Mutating a minibinder against a bacterial DUF7793 domain-containing protein

The starting design is a helical, 90-residue minibinder that lies against a largely hydrophobic helix of its target, a bacterial DUF7793 domain-containing protein. All structures and outcomes here are computed predictions of that interface, not measurements.

Target: MKKLMEETSTQKLYWDEENEIVWGELVFEIQTLEKAIENIDAQERIRDALGKEMTRVLIDMREMKSITREAREYYANQRTCSIQRATALLVKSKVTKVMANFFMGLNKPITPTRMFVEPEEAIQWLTEFSNA

Starting binder: MTKAEQAREILKELGVDVDPEKKQKLVNQLYERAKQIDDPVDAELIAQMGTMIAYHDMEEVYSFLEYLEKNYPDYLEIFLKVIKEIREEN

Folding the sequences together gives this model.
């Protein structure tokens, strides 16, 4: 069971108490820099409300159509990586996963980041990282 | 010659590095070919290769071909087959 913690113009963010992960659902078709900043601000507020230094994050981006280069860079920057212990990203298809993983390598975040089609595999992977 | 190198050379022969009209022609041919492919994964791959060629630097595209050769060689084979067919049609 997940509890809704924050809602931005492009994302609903939940705390999944059973798995101890922050669960984000992206609902906006195009992720721009302004939207990325809003989303990271919300993640930071949730981290602070939970009393943690970092959180394990699962982002469901299956409804996202595109992301600008500036937003990609923002999600990989020092601030974003300082609040995320590990990030699992849900995508719709294996082809999208393949291409997204390539582009992730071009903007290599320090935070362990990996893409999945199946939610249960993403959750299992996140449990490999310690809670902070 | 590796398969990624073969694909790069075909793209260069098709003029995509230097001629925006030839790049757009290839992109359109890839989208049309994707509509004709029965396997939905193959069709999606070909359409997304067209989009990548349309919106990304060709150096990123060539790097992606090397990435496919190392990690997803079946995908590279499908793309290589399609651009070989396009070259024969041009």
């Amino acid at each position: 069971m997940k509890k809704l913690m924050e809602e931005t113009s492009t994302q609903k963010l939940y705390w999944d108490e059973e798995n101890e992960i922050v669960w984000g659902e992206l609902v906006f078709e195009i992720q721009t820099l302004e939207k990325a900043i809003e989303n990271i601000d919300a993640q930071e507020r949730i981290r602070d409300a939970l009393g943690k230094e970092m959180t394990r994050v699962l982002i469901d981006m299956r409804e996202m159509k595109s992301i600008t280069r500036e937003a990609r860079e923002y999600y990989a920057n020092q601030r974003t990586c300082s609040i995320q212990r590990a990030t699992a990203l849900l995508v719709k298809s294996k082809v999208t996963k393949v291409m997204a993983n390539f582009f992730m390598g071009l903007n290599k975040p320090i935070t362990p980041t990996r893409m999945f089609v199946e939610p249960e595999e993403a959750i299992q992977w996140l449990t490999e990282f310690s809670n902070a | 010659m590796t398969k990624a190198e073969q694909a790069r050379e075909i793209l260069k022969e098709l003029g995509v590095d230097v001629d925006p009209e030839k790049k757009q022609k290839l992109v359109n041919q890839l989208y049309e070919r994707a509509k004709q492919i029965d396997d939905p994964v193959d069709a999606e791959l070909i359409a997304q290769m067209g989009t990548m060629i349309a919106y990304h630097d060709m150096e990123e595209v060539y790097s992606f071909l090397e990435y496919l050769e190392k990690n997803y060689p079946d995908y590279l084979e499908i793309f290589l087959k399609v651009i070989k067919e396009i070259r024969e049609e041009n």

From the binder's third helix, E44, L45, Q48, M49 and M52 run along the target's V95, M99 and F103, with hydrogen bonds from E44 to target S93 and Q48 to target T96. Binder H56, in the next loop, also rests on F103. Farther along the binder, S63, F64, Y67, Y72 and Y75 together cover the target's V95, V98, M99 and F102, and E60 reaches its L106.

The first step, M52I+E60W, scores far below the starting design. M52 lay against the target's M99 and F103, and E60 against its L106, but the mutant cannot be placed reliably. Either the branched isoleucine or the bulky tryptophan could be responsible.

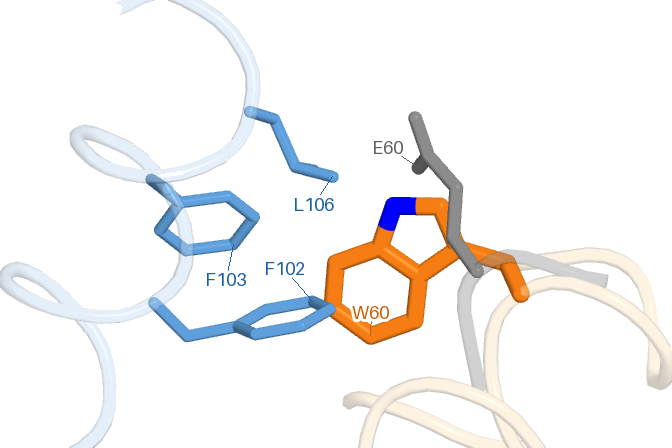
E60W near target F102, F103 and L106, with the old side chain gray, the new one orange and target residues blue. Here and below, any dashes link polar atoms that lie close in one sampled model; only those that persist from model to model count as bonds in the text.

S63G is expected to enhance affinity, and it becomes the current lead. The fourth-helix serine sat against target F102, which glycine only grazes. Y67 loses a hydrogen bond to the target's V98 backbone, but D57 and E60 gain salt bridges to target R69, and Q48 packs against target T96. Removing the side chain may let the binder settle differently.

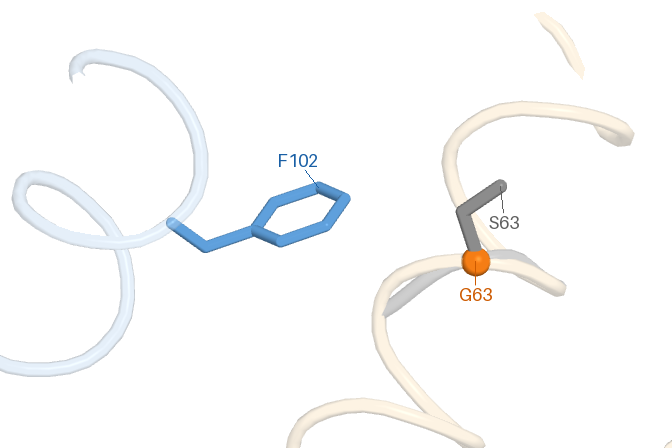
S63G beside target F102, with the old binder superimposed on the new pose.

With D57Y, binding is predicted to weaken sharply. The loop aspartate paired with target R69, whereas tyrosine merely leans on it. The likely cost is giving up a charge pair with nothing comparable in return.

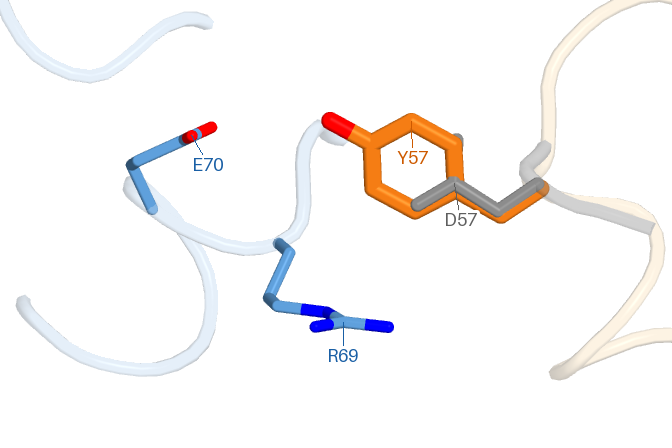
D57Y with target R69 and E70.

G63A+Y72D scores below the current lead. Alanine restores packing against target F102, and the loop aspartate touches target V98 as tyrosine did, but E60 comes off target F103. Added bulk at 63 or a charge beside a valine could each be unfavorable.

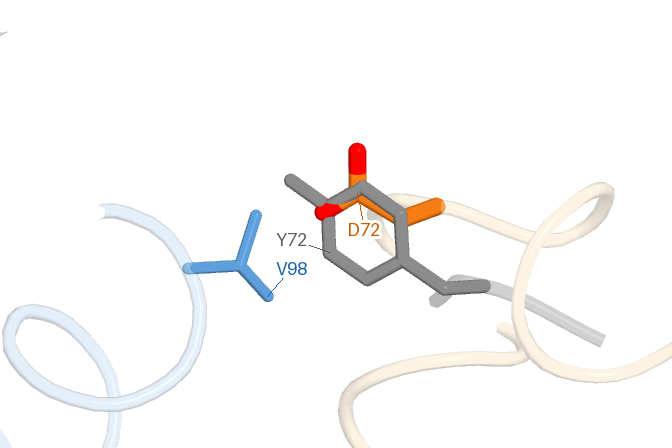
Y72D beside target V98.

Shortening a third-helix acid, E44D, is predicted to strengthen binding and is carried forward. Aspartate keeps both the hydrogen bond to target S93 and the packing on target V95, so the contacts do not explain the gain. Perhaps the shorter chain gives up less freedom to make them.

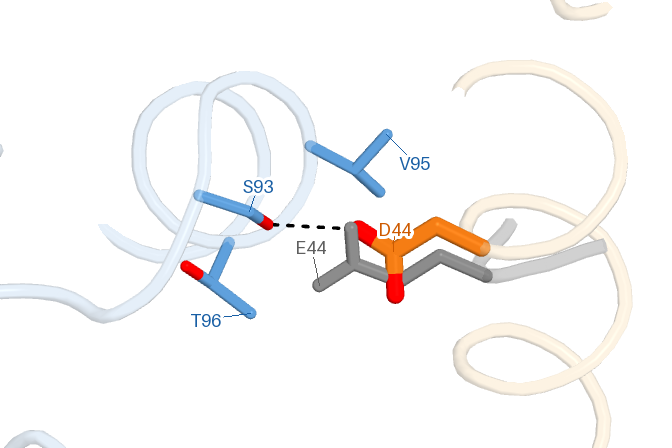
E44D with target S93, V95 and T96.

Y67I is expected to reduce affinity substantially. Isoleucine still meets target F102 from the fourth helix, but binder Y75 loses its contact with target V98. The tyrosine may both suit the phenylalanine better and help keep its neighbors in place.

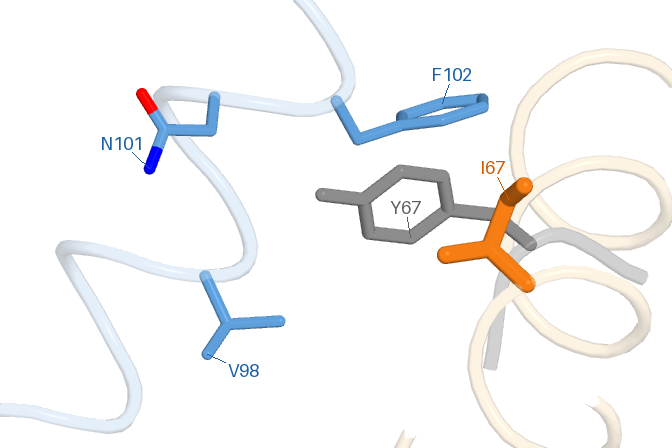
Y67I with target V98, N101 and F102.

Y55F, in the third helix, scores about level with the current lead and is not kept. Tyrosine touched the target's S66, and phenylalanine reaches its I30 and K65 as well. Neither the hydroxyl nor the wider contact with these loops seems to count for much.

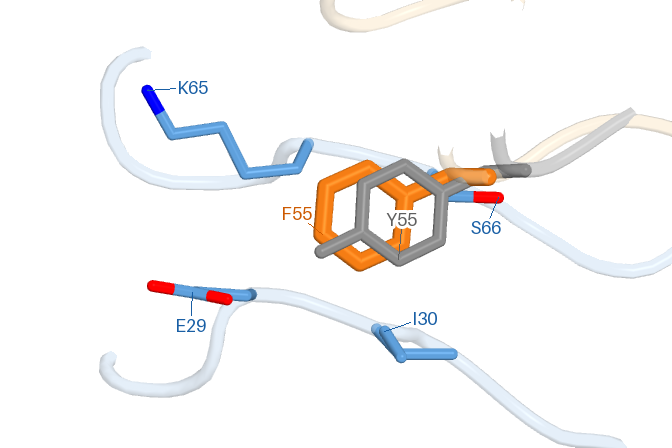
Y55F with target E29, I30, K65 and S66.

The combination M52L+G63V+Y67T is predicted to weaken binding greatly. Leucine keeps target F103 but misses the M99 that the longer methionine reached. Valine and threonine both contact target F102, while Y75 again lets go of target V98. That loss echoes Y67I, though the damage cannot be assigned to one mutation.

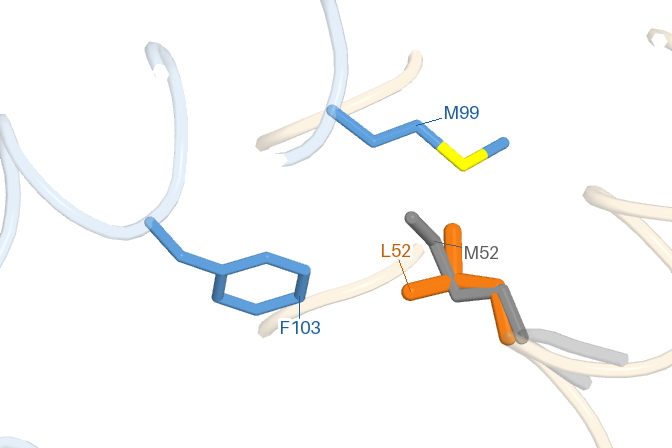
M52L with target M99 and F103.

V41W scores below the current lead. Valine, in the third helix, only brushed target V95. Tryptophan lies against both K94 and V95 of the target, and binder Y55 gains target I30 and K65. More contact does not explain a decline, but a large, rigid ring may fit awkwardly at this edge.

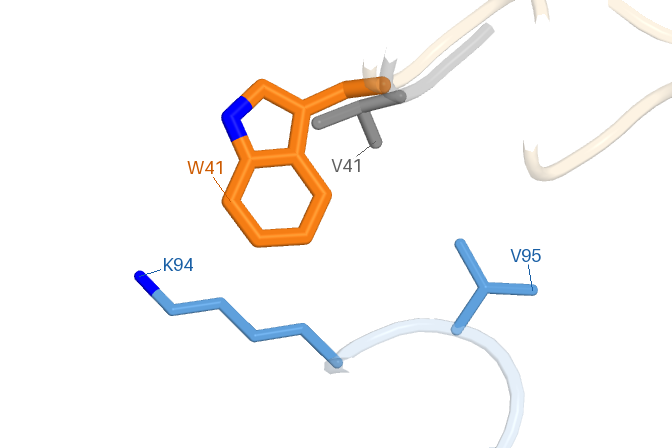
V41W beside target K94 and V95.

A large drop in affinity is expected from Y75I. The fifth-helix tyrosine spanned the target's V95 and V98, whereas isoleucine makes no consistent contact. Hydrophobicity alone is apparently insufficient without the ring's reach.

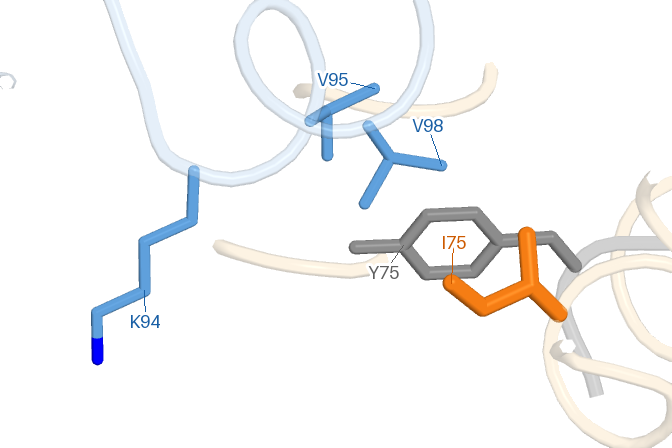
Y75I with target K94, V95 and V98.

Y72F leaves predicted binding essentially unchanged, so tyrosine stays. Either ring covers target V98, suggesting that the hydroxyl is dispensable. New contacts from binder T51 to target K65 and binder Y55 to target I30 bring no evident benefit.

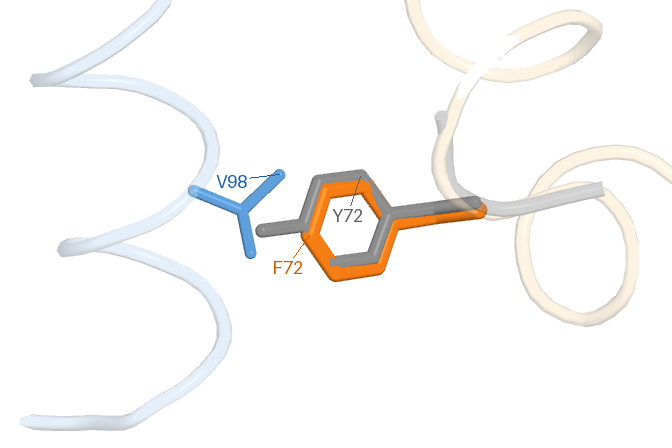
Y72F beside target V98.

H56V+E60R+F64Y falls far below the current lead. Valine keeps target F103, and tyrosine keeps the target's V98, M99 and F102, though it brings a hydroxyl into a greasy patch. The clearest change is at 60, where salt bridges to target R69 and R72 vanish and an arginine arrives near those positive charges. Repulsion is a plausible cause, but it is not isolated.

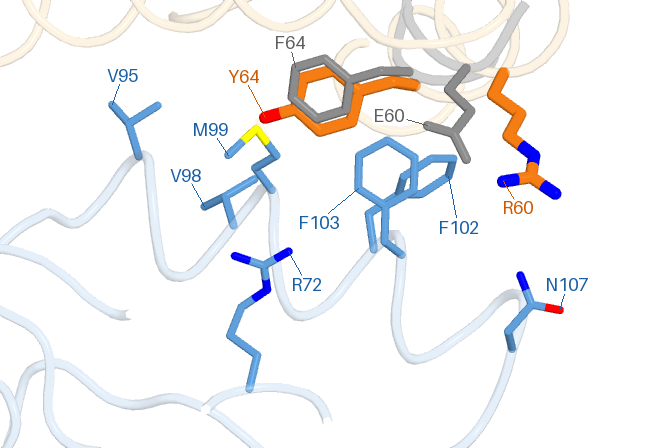
F64Y and E60R with target R72, V95, V98, M99, F102, F103 and N107.

V41L+L68Y is expected to reduce affinity severely. The original residues only skimmed the target, V41 at V95 and L68 at V98, and the mutant yields no trustworthy pose. Tyrosine might crowd the fourth helix, but there are no dependable contacts to judge by.

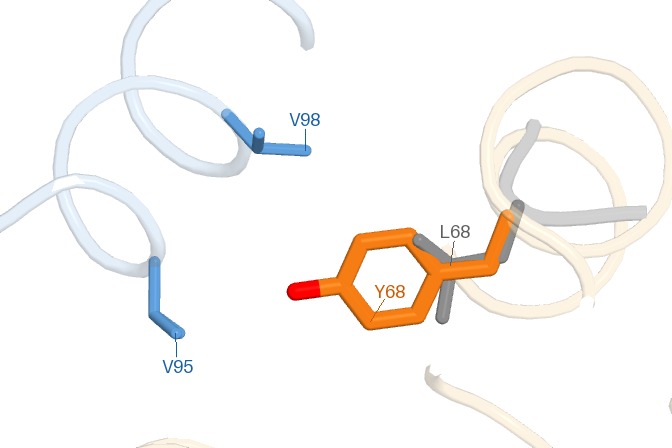
L68Y near target V95 and V98.

For Q48K+Y55R+Y67F, the prediction is much weaker binding. Lysine retains glutamine's packing on target V95, T96 and M99, but puts a charge on a mostly nonpolar surface. Arginine loses the contact with target S66, perhaps repelled by the target's nearby K65. Phenylalanine stays on target F102, and its own effect is unresolved.

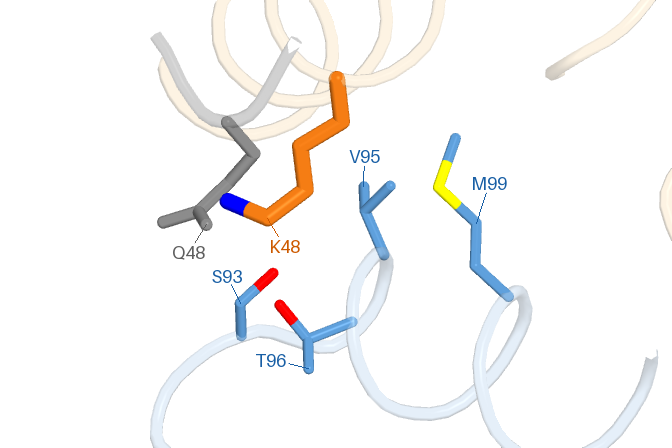
Q48K with target S93, V95, T96 and M99.

V41M+H56Q+D57P scores above the current lead and replaces it. Methionine just grazes target K94 and V95. Glutamine keeps histidine's packing on target F103 and adds hydrogen bonds to the target's S66, R72 and I67 backbone. Proline rests against target R69 without a salt bridge, but binder E59 now supplies one, and E60 reaches target L106. That compensation may be what D57Y lacked, although the three mutations share the credit.

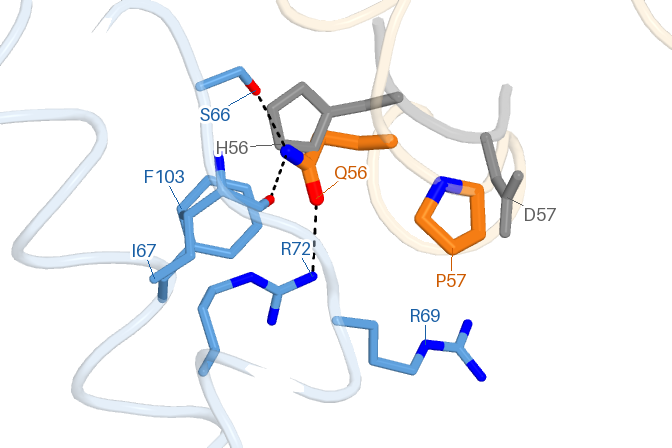
H56Q and D57P with target S66, I67, R69, R72 and F103.

E59D+Y72H is predicted to strengthen binding and is kept. The shorter fourth-helix acid preserves the salt bridge to target R69, and histidine takes over tyrosine's place on target V98. E60 now packs against R69 too. A snugger fit around that arginine is possible, but neither mutation is tested alone.

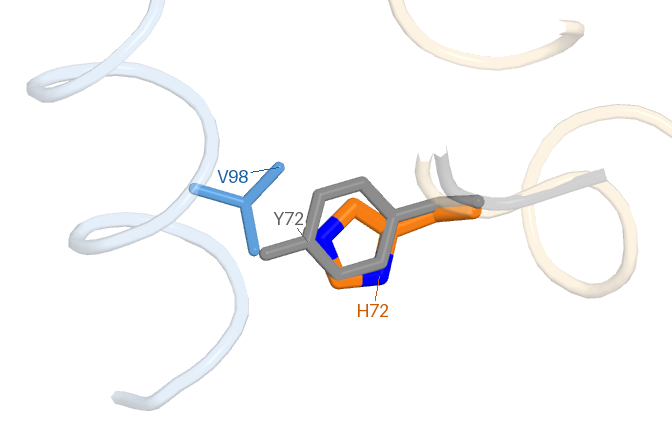
Y72H beside target V98.

The best design overall carries V41M+E44D+H56Q+D57P+E59D+S63G+Y72H. It scores far above the start, and its interface is predicted with confidence.

Final binder: MTKAEQAREILKELGVDVDPEKKQKLVNQLYERAKQIDDPMDADLIAQMGTMIAYQPMDEVYGFLEYLEKNHPDYLEIFLKVIKEIREEN

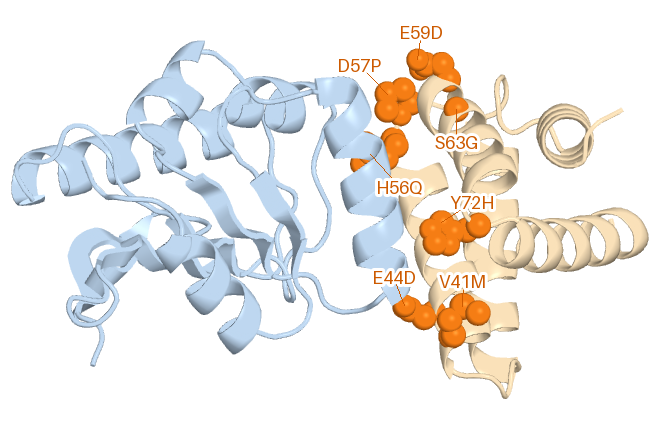
The whole final complex, with the target pale blue, the binder pale orange and side chains that differ from the start as orange spheres.

For this target, the predictions favor broad cover of the hydrophobic helix bearing V95, V98, M99, F102 and F103. The binder supplies it with L45, Q48, M49, M52 and F64, and especially with the tyrosines at 67 and 75, where isoleucine is a poor substitute. Binder position 72 accepts several rings, position 63 does best as glycine, and position 44 prefers aspartate to glutamate opposite target S93.

Beside that helix, the target's R69 and R72 appear to want acidic partners, here binder D59 and E60, while binder Q56 hydrogen-bonds to target R72 and the I67 backbone. The models argue against tryptophan at binder position 41 and tyrosine at 57. Less firmly, because these occur only in combinations, they discourage replacing M52 or putting positive charges at binder positions 48, 55 and 60.